# Substitutions in an antibody Fv against a Paracoccus DUF4440 protein

An arginine on a helix of the target, a DUF4440 domain-containing protein from Paracoccus, stood out at the binding site, where glutamates and aromatic rings of the starting antibody Fv surrounded it. All structures and binding outcomes described here were computed predictions, not measurements.

Target sequence: MADELWREEREFWLAGVAEAARKLDGSCLMAFASKGIMNRAAVVAALQSAPRWQEVTLADRASIETDEVCVLAYHATARRAGADTYRALCTTTWIRRAGDWRILQHQQTPV

Starting Fv: VH: QVQLQESGAEVMKPGASVKISCKATGYSLTYDYMEWVKQRPGHGLEWIGEIYPEEGTIYYNEKFKGKATFTADTSSNTAYMQLSSLTSEDSAVYYCARLRISGYYWGQGTTLTVSS VL: DIELTQSPATLSVTPGDSVSLSCRASQSINVNLHWYQQKSHESPRLLIKYVDSLLSGIPSRFSGSGSGTDFTLSINSVETEDFGMYFCQQRNVLPFTFGGGTKLEIK

Numbering is sequential along each chain, and binder residues are labelled heavy or light. Each variant was compared with the baseline, the best design up to that point.

The arginine, target R22, formed salt bridges with heavy E35 and E50 and lay against heavy Y33 and light F96. Elsewhere, target D100 paired with heavy R98 and R100, target E11 with light K49, and target E19 with light R91.

## Light F96->Y

Light F96->Y ranked far lower than the starting design. The phenylalanine, in CDR-L3, had rested against target A18 and R22, whereas the variant could not be placed reliably. Tyrosine adds only a hydroxyl, so this spot may have lacked the room or a polar partner for one.

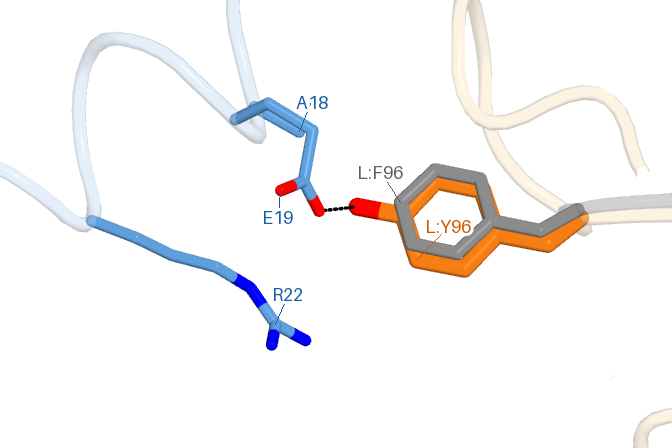
Light F96->Y beside target A18, E19 and R22, with the old side chain gray, the new one orange and target residues blue. Throughout, dashed lines are the polar contacts of just the one model drawn; some don't hold up in repeat predictions, and the text doesn't count them.

## Heavy S102->D + light N30->A + light Y50->H

With heavy S102->D + light N30->A + light Y50->H, predicted binding was greatly reduced. Light N30 had hydrogen-bonded to the backbone of target W53, light Y50 had covered target E11 and A15, and heavy S102 had grazed target E4 and D100. No dependable pose emerged. Lost packing and an acid placed near acids were both plausible causes, but could not be separated.

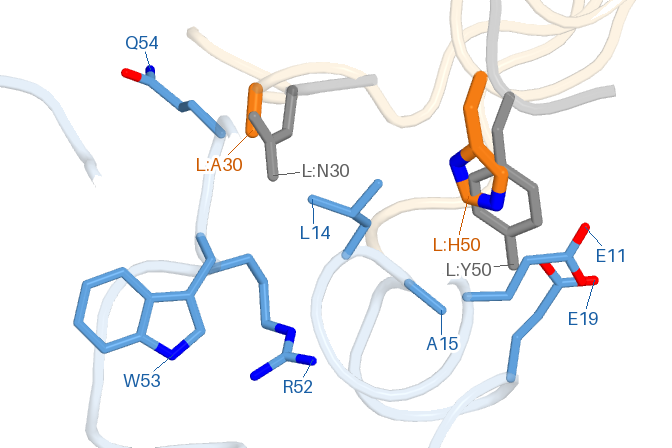
Light Y50->H and light N30->A with target E11, A15, W53 and Q54.

## Light N30->Y

Light N30->Y scored far above the starting design and became the baseline. This CDR-L1 position gave up its hydrogen bond to target W53, kept its contact with target Q54 and reached target P51 and R52. Light V31 also met target Q54, and light S53 gained a hydrogen bond to target R10. A broad ring probably covered this loop better than a small amide could.

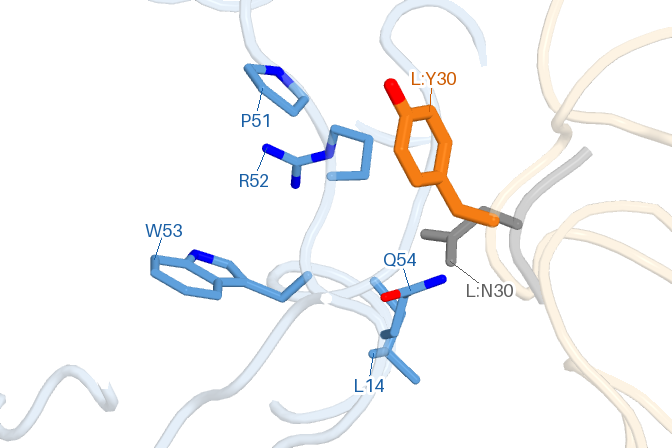
Light N30->Y with target P51, R52, W53 and Q54.

## Heavy I101->T

The modelled interface improved with heavy I101->T, which was carried forward. Both side chains lay against target E8 from CDR-H3, so the contacts did not explain the gain.

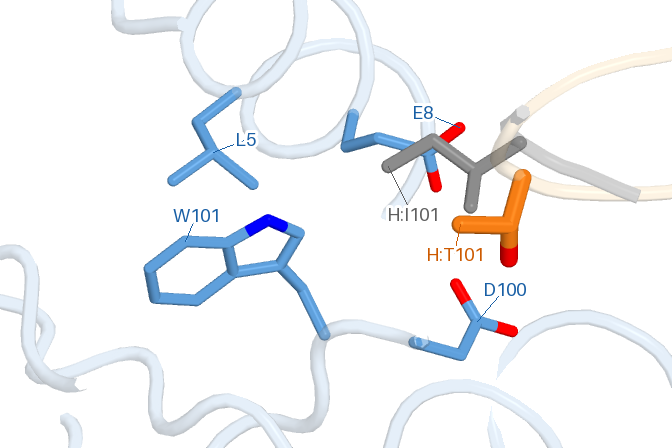
Heavy I101->T near target L5, E8, D100 and W101.

## Heavy R100->K

Heavy R100->K left predicted binding essentially unchanged and was not adopted. Lysine preserved the salt bridge from CDR-H3 to target D100 and avoided the arginine's close approach to the positive target R102. Either cation appeared adequate.

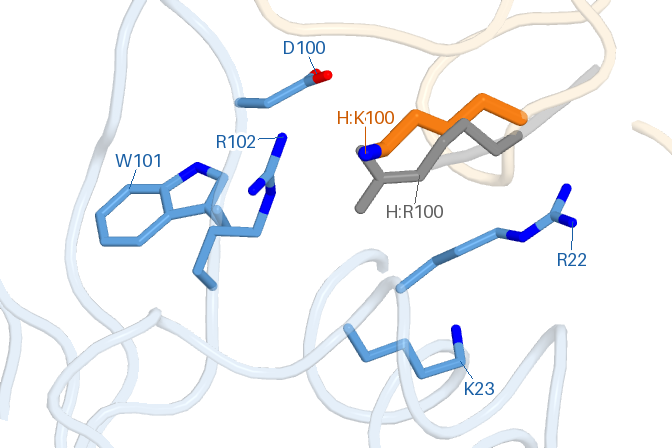
Heavy R100->K with target D100 and R102.

## Heavy Y52->E

Heavy Y52->E ranked about level with the baseline, which stayed in place. The CDR-H2 tyrosine had only brushed target R102, and glutamate found no lasting partner despite its complementary charge.

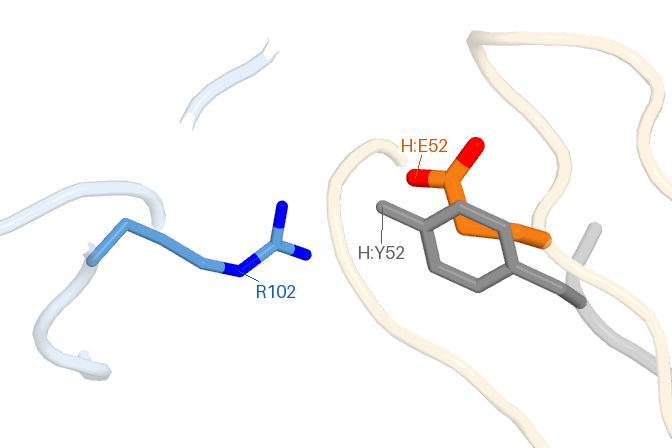
Heavy Y52->E near target R102.

## Heavy Y104->D

Predicted binding was about the same after heavy Y104->D, and the variant was set aside. Neither residue at this CDR-H3 position held a steady target contact. Heavy Y52 gained a hydrogen bond to target R102 while heavy R98 lost its salt bridge to target D100, changes that may have offset each other.

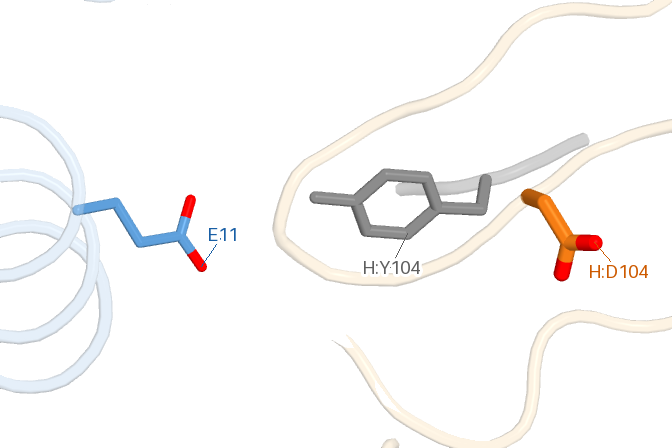
Heavy Y104->D with target E11.

## Light S53->R

Light S53->R scored below the baseline and was dropped. The CDR-L2 serine had hydrogen-bonded to target R10. Arginine pressed against that residue instead, bringing like charges together, and light Y30 lost contact with target Q54. Trading a hydrogen bond for repulsion was a likely cause.

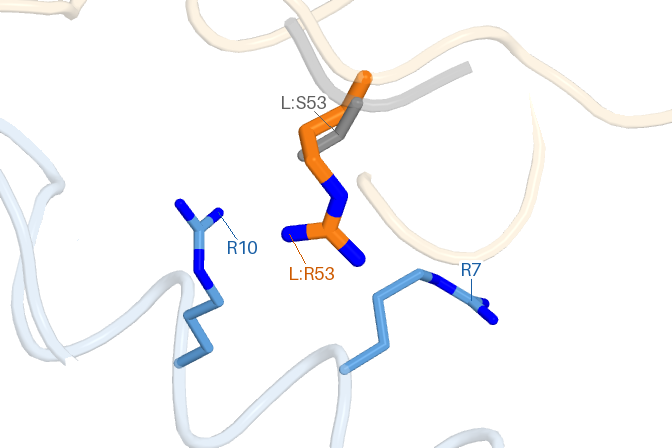
Light S53->R beside target R7 and R10.

## Light Y30->F

The modelled interface deteriorated with light Y30->F, so tyrosine stayed. Phenylalanine still lay on target P51 and R52 but no longer reached target Q54. This suggested that the hydroxyl contributed along with the ring, perhaps by extending the contact to the polar glutamine.

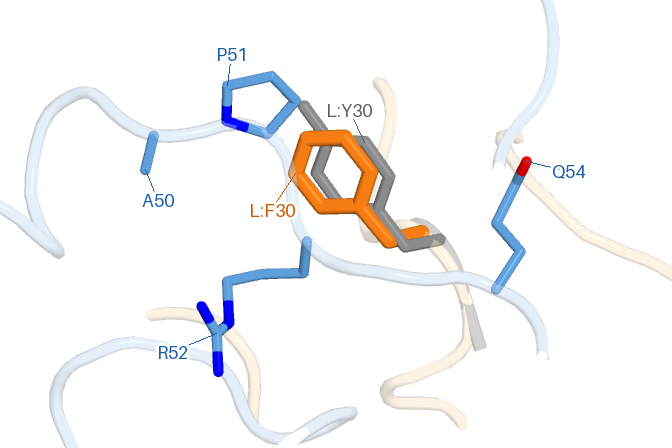
Light Y30->F with target P51, R52 and Q54.

## Light D52->S + light S53->N + light F96->W

Light D52->S + light S53->N + light F96->W ranked far lower than the baseline and was discarded. Light position 52 lost a marginal contact with target R10, and light N53 only skimmed that arginine, without the serine's hydrogen bond. Light W96 retained target E19 but lost target A18 and R22. Heavy Y52 gained a hydrogen bond to target R102. A poor fit of the larger ring would agree with light F96->Y, although its share was not isolated.

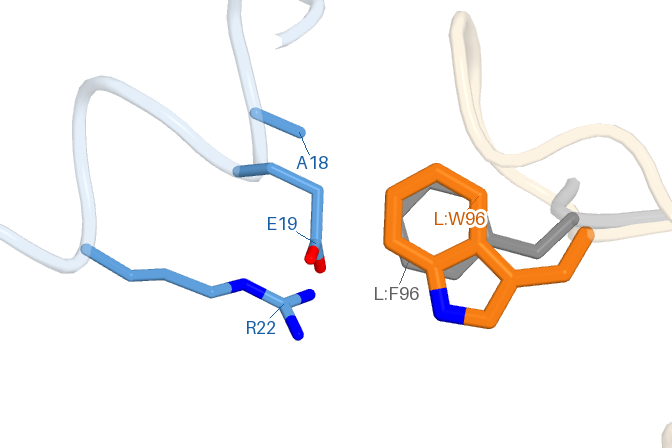
Light F96->W with target A18, E19 and R22.

## Heavy S102->N

Heavy S102->N scored roughly even with the baseline and was not kept. The CDR-H3 serine's faint contacts with target E4 and D100 disappeared, as did the salt bridge between heavy R98 and target D100. None seemed essential.

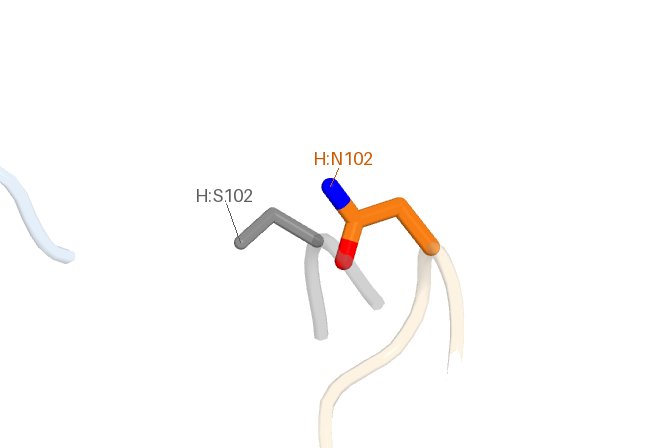
Heavy S102->N, with the old binder laid onto the new pose and no target residue close enough to draw.

## Heavy T101->L

With heavy T101->L, predicted binding was effectively unchanged, and threonine remained. Leucine kept the contact with target E8 and added target D100. Heavy Y52 hydrogen-bonded to target R102, and light D52 formed a salt bridge with target R10. Since a nonpolar residue matched threonine, polarity alone could not explain the earlier gain over isoleucine.

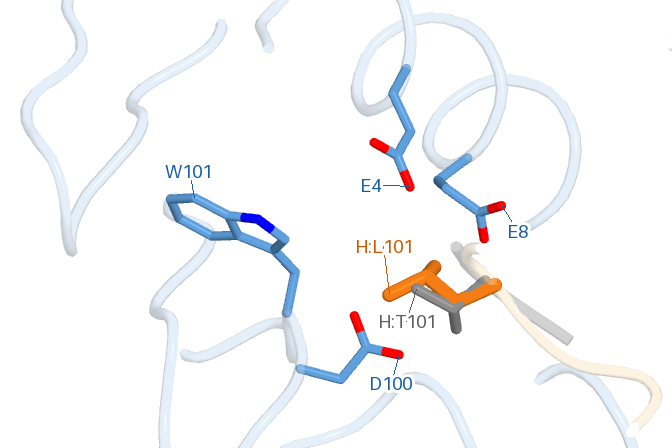
Heavy T101->L near target E4, E8, D100 and W101.

## Heavy Y31->F

Heavy Y31->F ranked alongside the baseline and did not replace it. Both CDR-H1 rings rested on target A98, and the backbone hydrogen bond to target R102 persisted. This hydroxyl appeared dispensable, unlike that of light Y30.

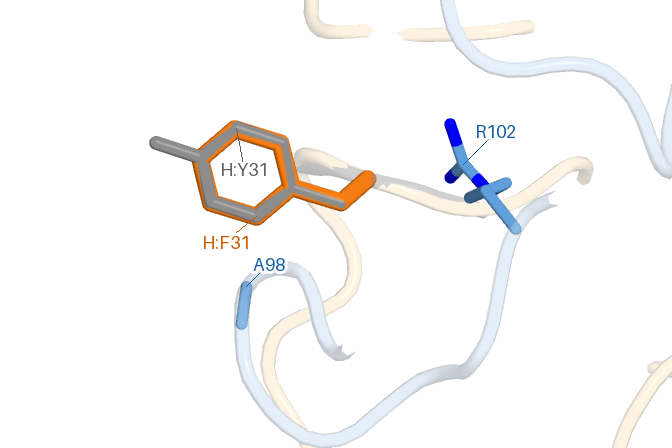
Heavy Y31->F with target A98 and R102.

## Heavy S28->T + heavy L99->Y + heavy R100->K

Predicted binding was improved by heavy S28->T + heavy L99->Y + heavy R100->K, and all three entered the baseline. Heavy Y99 in CDR-H3 leaned on target E19, where leucine had made no stable contact. Heavy K100 kept the salt bridge to target D100, and heavy position 28 in CDR-H1 still had no steady partner. Heavy T101 gained target R7, while heavy R98 lost its bridge to target D100. Because lysine alone had been neutral, the tyrosine was a plausible contributor, but no variant tested it separately.

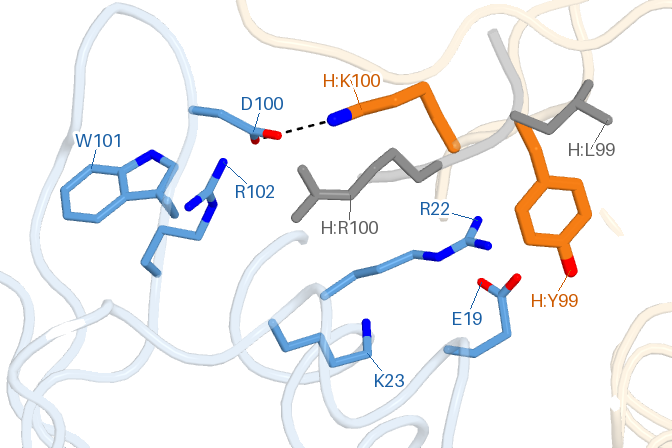
Heavy R100->K and heavy L99->Y with target E19, R22, D100 and R102.

## Heavy T101->I + light Y30->D + light N32->D

Heavy T101->I + light Y30->D + light N32->D scored far below the baseline and was rejected. Heavy T101 had hydrogen-bonded to target E8 and E11, light Y30 had covered target P51, R52 and Q54, and light N32 had hydrogen-bonded to the backbone of target L14 and G16. The variant's pose was too uncertain to interpret. Isoleucine has no hydroxyl, and aspartate has neither a ring nor an amide donor, so any of the substitutions could have contributed.

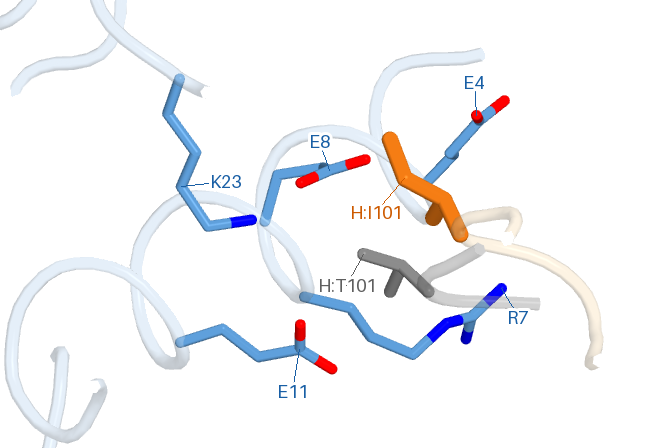
Heavy T101->I near target R7, E8 and E11, with the variant laid onto the earlier design's pose.

## The final design and what the predictions favored

The best design carried heavy S28->T + heavy L99->Y + heavy R100->K + heavy I101->T + light N30->Y. It ranked far higher than the start, and its interface was modelled with confidence.

Final Fv: VH: QVQLQESGAEVMKPGASVKISCKATGYTLTYDYMEWVKQRPGHGLEWIGEIYPEEGTIYYNEKFKGKATFTADTSSNTAYMQLSSLTSEDSAVYYCARYKTSGYYWGQGTTLTVSS VL: DIELTQSPATLSVTPGDSVSLSCRASQSIYVNLHWYQQKSHESPRLLIKYVDSLLSGIPSRFSGSGSGTDFTLSINSVETEDFGMYFCQQRNVLPFTFGGGTKLEIK

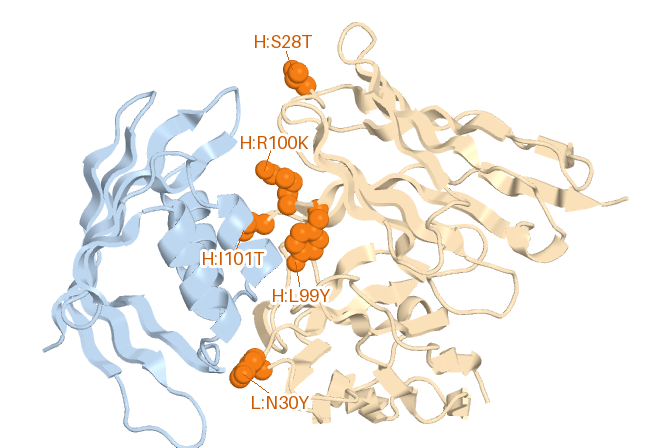
The final complex, with the target pale blue, the binder pale orange and side chains that differ from the start as orange spheres.

On the light chain, the predictions favored tyrosine at position 30 over target P51, R52 and Q54, phenylalanine at 96 against target A18, E19 and R22, and a small hydrogen-bonding serine at 53 beside target R10. Light N32 and Y50 held the patch around target L14 and A15, though neither was changed alone.

On the heavy chain, they favored threonine or leucine at 101 near target E8, and accepted either arginine or lysine at 100 facing target D100 and either tyrosine or phenylalanine at 31 on target A98. Heavy Y99 against target E19 was supported only in combination. The salt bridges from heavy E50 to target R22, light K49 to target E11 and light R91 to target E19 remained in the final model, untested by substitution.

The predictions disfavored enlarging light F96, removing the hydroxyl of light Y30 and placing an arginine against target R10. Single substitutions at the fringe, at heavy 52, 102 and 104, made little difference to predicted binding.